The target is the formiminotransferase N-terminal subdomain domain-containing protein from a Candidatus Poseidoniales archaeon.

Target sequence: MTSPLVECVPNISEGRDLATIEAIVDAVRSTDGCTVLGVEPDADYHRTVITFAGPPESVVEGAIALIEASVAMLDMRQHSGEHPRLGVVDVCPFIPLRDVSMEACADMARTVVARLAERGDIPLFPVRCCSVVR

Starting binder sequence: SSAKERLKKLMDKVDKEFEKILKKYGVKIPAMGLMGIAYEMPPDATEEDYEKVEEEMEKVLKKHEKTFRKIIKELRQ

Here is the predicted structure of the unmutated complex.
Amino acid sequence: MTSPLVECVPNISEGRDLATIEAIVDAVRSTDGCTVLGVEPDADYHRTVITFAGPPESVVEGAIALIEASVAMLDMRQHSGEHPRLGVVDVCPFIPLRDVSMEACADMARTVVARLAERGDIPLFPVRCCSVVR
Amino acid sequence: SSAKERLKKLMDKVDKEFEKILKKYGVKIPAMGLMGIAYEMPPDATEEDYEKVEEEMEKVLKKHEKTFRKIIKELRQ
Repeated sequence: MTSPLVECVPNISEGRDLATIEAIVDAVRSTDGCTVLGVEPDADYHRTVITFAGPPESVVEGAIALIEASVAMLDMRQHSGEHPRLGVVDVCPFIPLRDVSMEACADMARTVVARLAERGDIPLFPVRCCSVVR
Repeated sequence: SSAKERLKKLMDKVDKEFEKILKKYGVKIPAMGLMGIAYEMPPDATEEDYEKVEEEMEKVLKKHEKTFRKIIKELRQ
């Protein structure tokens, strides 16, 4: 018997400050059931790709923890104004790896958004443009 | 609870409307994103195809924007 596994691949708006990147990654590492598979800073694009995986429930919590840490650590002053939703986390895809449907991944995304929506300090706007792997 | 359930239903409705648009362009959906569908255009997609998909998706978002903002406001009270 295998357990369900989901991969999450957020992109954060920091590619240079390694201490800040590590602090954000540590939020995922501290989430029970989440395993960080990769941290790929890109100083030229000023972005970091973080890859982690785990059971669906754990990945939901890890994504929330990462977004909250990113908002706190990357400072609203850098992203104030008319930037898209979440500002400091551009793409956060949920990828089914094992024994998880695409519909379950959609439910995970809905759960994350619903949890973040209860927080008055995290700006949420209707999606204007889906992040696309081109 | 009720507002949270309505948010999830709205997101499901938007996802289904997006899938309808994407099906017209032969698009595969390899992942689900936080605020919509992460998708991959076919290899032969033109720049015009990308623009049309984005335009149609924006119309869906504008159609539901007022309802989304109302639900978020209720959740934050």

All structures and effects described here are computational predictions, not the results of an assay.

## Mutant 1: K8I/P30I/I72Y

The predicted effect of K8I/P30I/I72Y on binding is favorable. On binder helix 1, K8 packs against target R110, whereas the nonpolar I8 also reaches V113 and A114. In strand 1, I30 gains contact with target V133. On helix 2, Y72 trades the contact of I72 with target A117 for packing on F125 and a hydrogen bond to its backbone. The pose also shifts, so no single mutation can take the credit. This mutant becomes the reference, the best design so far, on which the next is built.

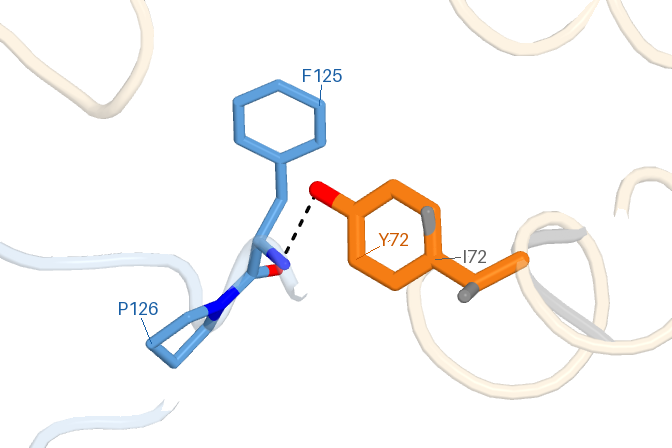
I72Y near target F125 and P126, with the old binder laid onto the new pose, the old side chain gray, the new one orange and target residues blue. Throughout, dashed lines are the polar contacts of just the one model drawn; the text goes by what most predictions agree on, which may be fewer bonds.

## Mutant 2: K4Y/M11A/Y39W

Following K4Y/M11A/Y39W, the binder is predicted to bind more weakly. Uncharged Y4 cannot keep the salt bridge from K4 to target E118, and the short A11 no longer reaches target V113. In strand 2, W39 packs on target C129, C130 and S131, giving up the V132 contact and V133 backbone hydrogen bond of Y39. The pose shifts, and any of these losses could contribute. The reference stands.

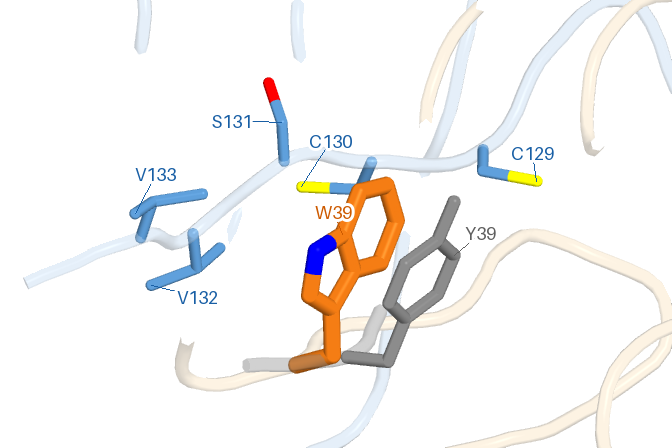
Y39W beside target residues C129 through V133.

## Mutant 3: I30P/I37M/Y72L

For the binder carrying I30P/I37M/Y72L, predicted association is strongly disfavored relative to the reference. No reliable pose emerges, so only the old contacts offer clues. The mutations remove I30, which packs on target V133, and Y72, which engages target F125, and they lengthen residue 37, which only grazes target C130. Their effects cannot be separated, and none is kept.

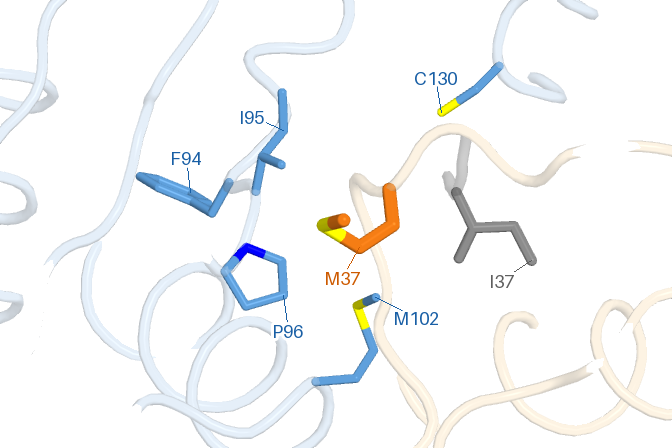
I37M laid onto the reference pose, with target F94, I95, P96, M102 and C130.

## Mutant 4: M35H

M35H, applied to the reference, yields a binder predicted to be about equivalent. In the binder's loop, M35 packs on target D90, F125 and P126. H35 keeps F125 and adds packing and a backbone hydrogen bond with C129, while binder M11, V14 and D15 pick up target R128. Gains and losses appear to cancel, and the reference is unchanged.

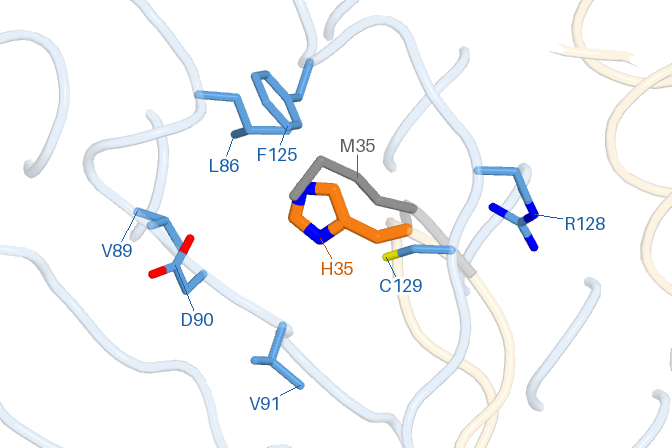
M35H among target residues including D90, F125, R128 and C129.

## Mutant 5: Y50W/E58F/R69L

The computed effect of Y50W/E58F/R69L on binding is detrimental. All lie on binder helix 2. Y50 packs on target V132 and R134, but the bulkier W50 makes no lasting contact. Nor do F58 and L69, which replace peripheral charged residues. Binder Y39 also loses target V132 and V133, so a looser hold on the target's C-terminal tail may be the cause. The mutant is discarded.

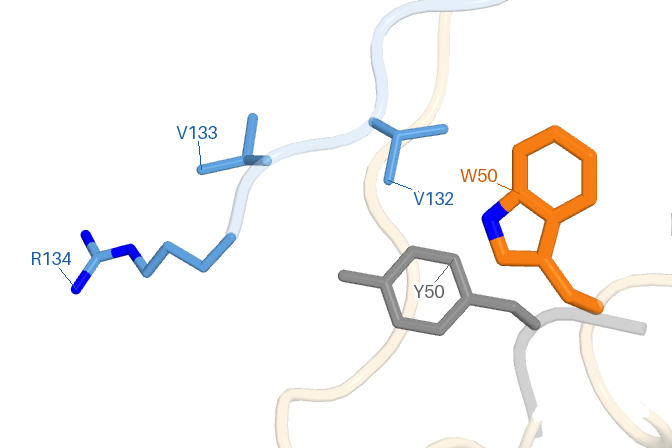
Y50W near target V132, V133 and R134.

## Mutant 6: D12H/I30V/E54M

Following D12H/I30V/E54M, the binder is expected to bind more weakly. H12 removes a negative charge near target E103, but also the salt bridge with target R110. The shorter V30 only brushes target V133, where I30 packs, and M54 finds no steady partner. Binder D15 and K16 form new salt bridges, apparently without making up the loss. The reference stays.

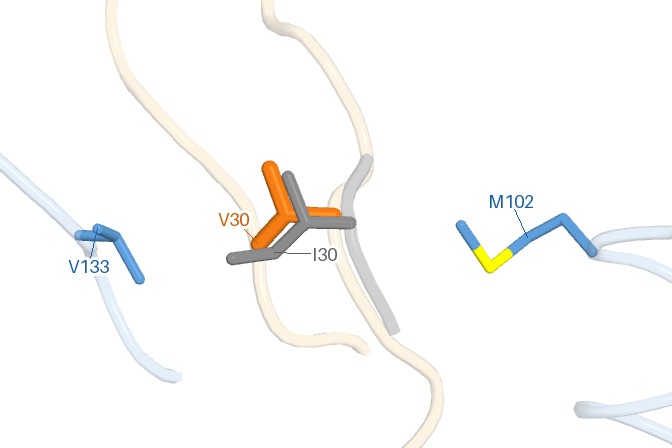
I30V near target M102 and V133.

## Mutant 7: M32A

For the binder carrying M32A, modelled association is disfavored relative to the reference. A32, in strand 1, keeps the backbone hydrogen bond with target F94 and the packing on C105 and A106, but loses M102. Binder Y39 and Y50 also lose contacts with the target's tail. The long methionine probably helps seat the strand on this nonpolar patch, and it is retained.

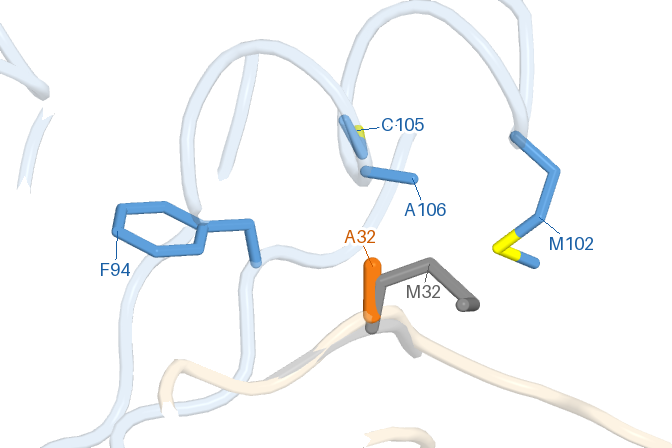
M32A with target F94, M102, C105 and A106.

## Mutant 8: I29Q/E54L/E58L

I29Q/E54L/E58L, applied to the reference, yields a looser predicted binder. Q29 packs on target M102 just as I29 does. On helix 2, L58 packs on target R128 and L54 grazes it, while binder Y50 loses target R134. Removing acidic groups near arginines may be costly, but neither glutamate forms a salt bridge in the reference, so the contacts leave the cause unclear. The mutant is dropped.

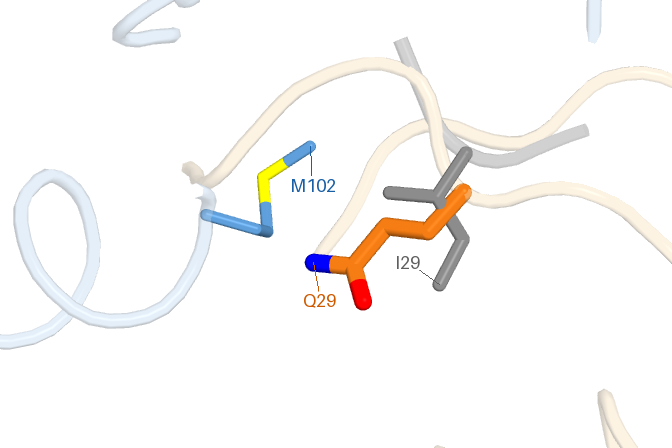
I29Q beside target M102.

## Mutant 9: A31L

The predicted effect of A31L on binding is severely detrimental. A31 packs on target P93 and I95, right beside the backbone pairing of binder M32 with target F94. With leucine, the complex has no dependable pose, suggesting that a large side chain does not fit between the strands. Alanine stays.

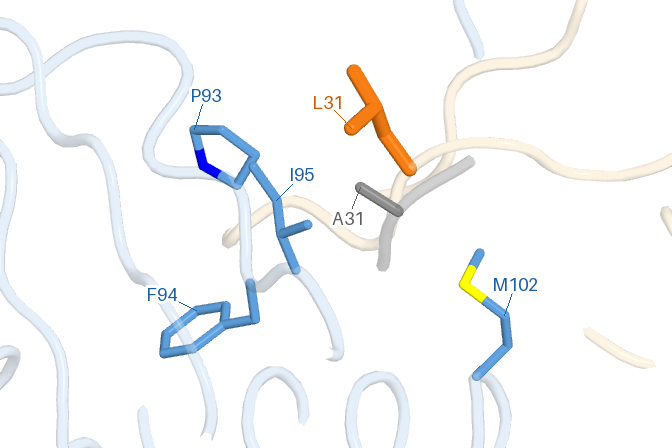
A31L with target P93, F94, I95 and M102.

## Mutant 10: I37Y

Following I37Y, the binder is predicted to bind far more weakly. I37 makes only glancing contact with target C130, yet tyrosine here leaves the binder without a well-defined position. The ring may crowd the target's tail or disturb binder strand 2. The reference holds.

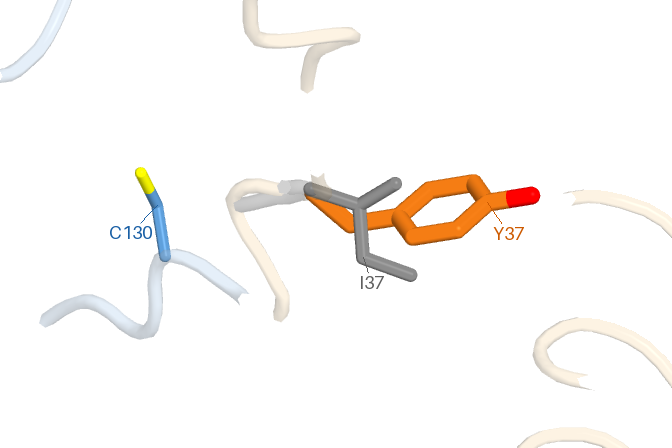
I37Y near target C130.

## Mutant 11: I37P

For the binder carrying I37P, predicted association is favored over the reference. P37 itself merely grazes target R128, so its own contacts do not explain the gain. Elsewhere, binder L34 gains target V113, E54 forms a salt bridge with R128, and R69 packs on F125, although M35 loses F125 and Y39 its hydrogen bond with V133. Compact, rigid proline may help shape the backbone coming out of the loop. This becomes the reference.

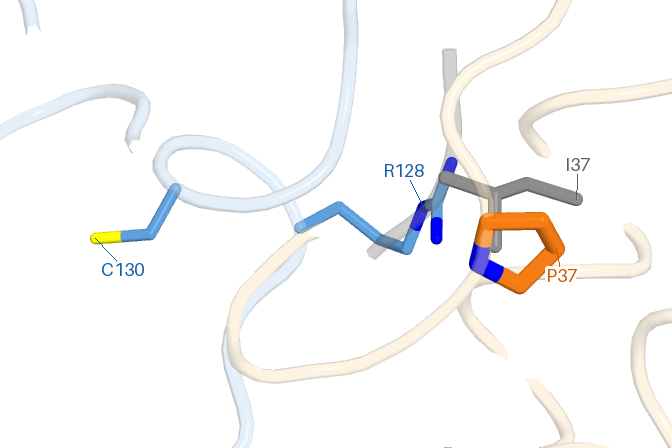
I37P near target R128 and C130.

## Mutant 12: I29Q/M35H/L61K

I29Q/M35H/L61K, applied to the reference, yields a tighter predicted binder. Q29 preserves the contact with target M102. Where M35 packs on target P126, H35 packs on F125 and forms a backbone hydrogen bond with C129. On helix 2, L61 contacts target R128 but K61 contacts V127, and binder M11 and V14 now meet R128.

M35H was neutral alone and I29Q was part of a weaker mutant, but both were tried on an earlier reference, so the gain cannot be assigned to L61K. All are carried into the new reference.

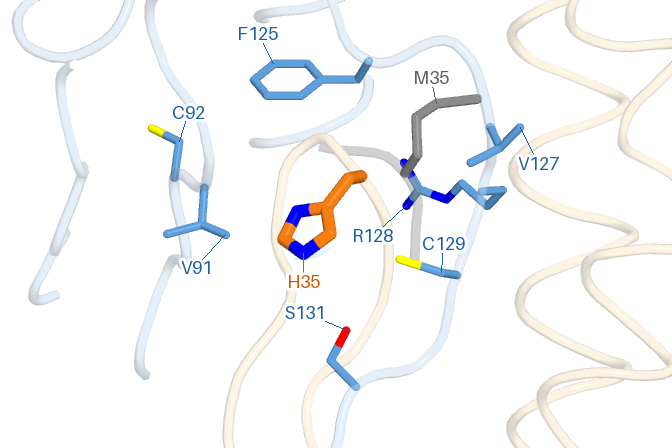
M35H among target residues including F125, V127, R128 and C129.

## Mutant 13: L34R/A38S/E54H

The computed effect of L34R/A38S/E54H on binding is strongly detrimental, and no trustworthy pose remains. In the reference, loop residue L34 sits among target C92, F94, A109 and V112, a nonpolar setting likely to resist arginine. H54 removes the acidic group that pairs with target R134, while S38 replaces an alanine with little target contact. None is adopted.

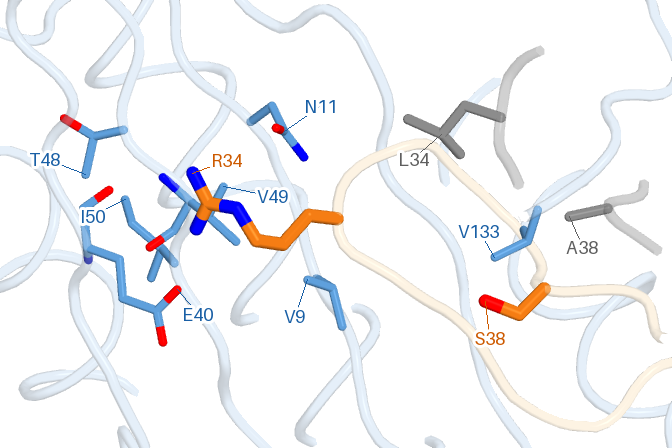
L34R and A38S laid onto the reference pose, with target residues including V9, N11, E40 and V133.

## Mutant 14: L34R/Y39S/Y72M

Following L34R/Y39S/Y72M, the binder is expected to bind far more weakly. Again the pose is unresolved. Besides the charge at position 34, the mutant loses the ring of Y39, which lies along target C130, S131 and V132, and that of Y72, which covers target I122, F125 and P126. L34R is a shared suspect with the previous mutant, but is never tested alone. The reference is kept.

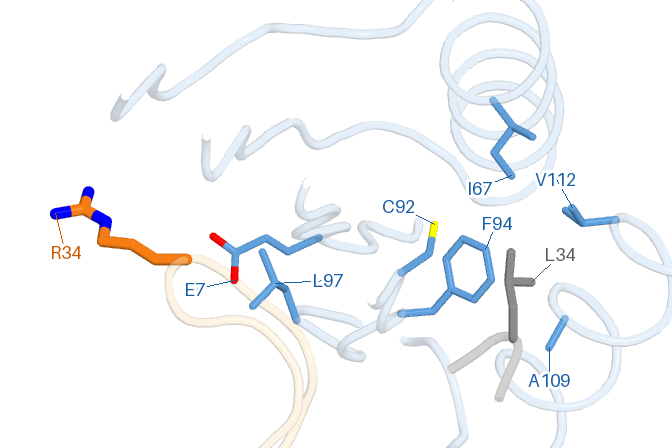
L34R laid onto the reference pose, with target residues including C92, F94, A109 and V112.

## Mutant 15: A31I/Y39F/E65Y

For the binder carrying A31I/Y39F/E65Y, predicted association is heavily disfavored relative to the reference. No credible pose is found. F39 lacks only the tyrosine hydroxyl, and Y65 replaces a glutamate that packs on target V127. Although A31 now only skims target P93 through I95, the result for A31L makes added bulk here a plausible cause. The mutant is set aside.

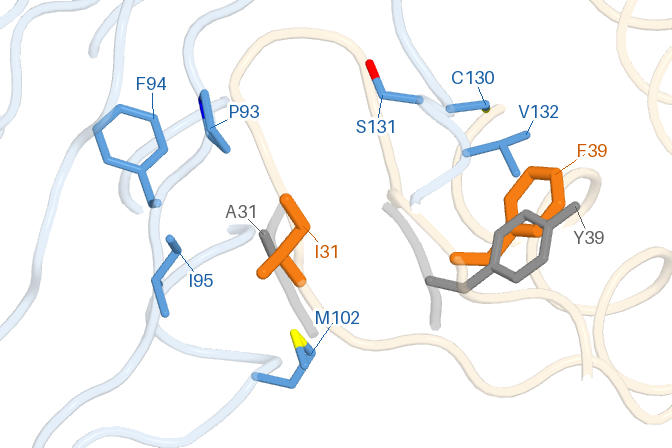
Y39F and A31I with target P93, F94, I95, M102, C130, S131 and V132.

## Mutant 16: P37K

P37K, applied to the reference, yields a much looser predicted binder. P37 now packs on target C130 and forms a backbone hydrogen bond with S131. Lysine gives no settled pose, perhaps because it sacrifices both compactness and backbone rigidity. Proline remains.

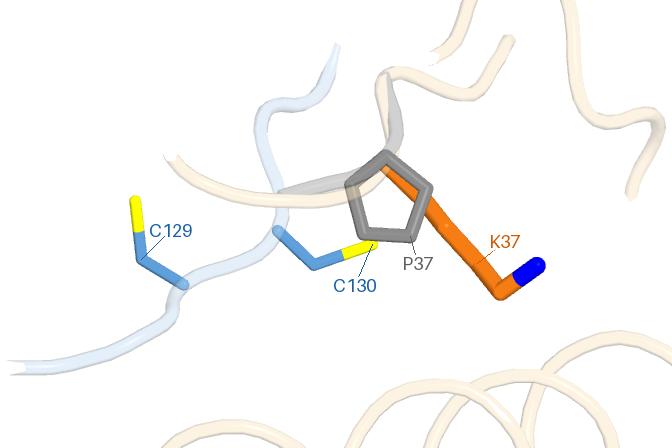
P37K near target C129 and C130.

## The resulting design

The best design is mutant 12, which carries K8I/I29Q/P30I/M35H/I37P/L61K/I72Y. It has a confidently modelled interface and is predicted to bind far better than the starting binder.

Final sequence: SSAKERLIKLMDKVDKEFEKILKKYGVKQIAMGLHGPAYEMPPDATEEDYEKVEEEMEKVKKKHEKTFRKIYKELRQ

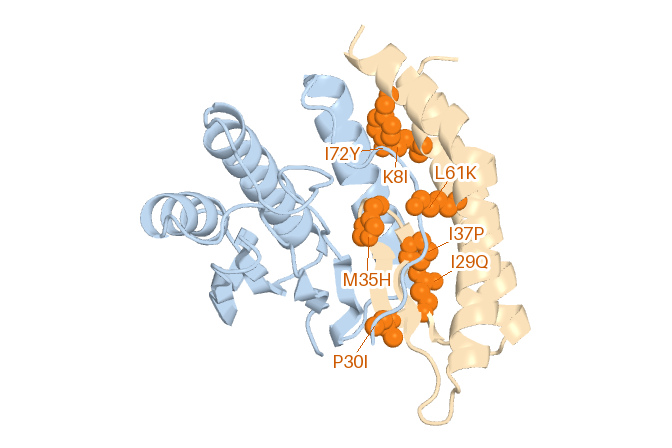
The final complex, with the target pale blue, the binder pale orange and side chains that differ from the start shown as orange spheres.

## What this target wants from a binder

The predictions favor backbone pairing with both the target's strand and its tail: binder M32 with target F94, and binder H35, P37 and Y39 with target C129, S131 and V133. Single mutations support a small alanine at binder position 31, methionine over alanine at 32, and proline at 37. Position 35 accepts methionine or histidine.

Evidence from contacts and combined mutations is less direct. It favors nonpolar L34 against target C92, F94, A109 and V112, with I8 and M11 on target V113 and I30 on V133. Tyrosines suit binder positions 39 and 50 along the tail, and 72 over target F125. Charged binder residues complete the interface, with K4 pairing with target E118, D12 with R110, D15 with R128, and E47 and E54 with R134.

The predictions argue most clearly against bulk at binder position 31, tyrosine or lysine at 37, and truncating M32. More tentatively, they disfavor a charge at 34, replacing the interface tyrosines, and giving up salt bridges.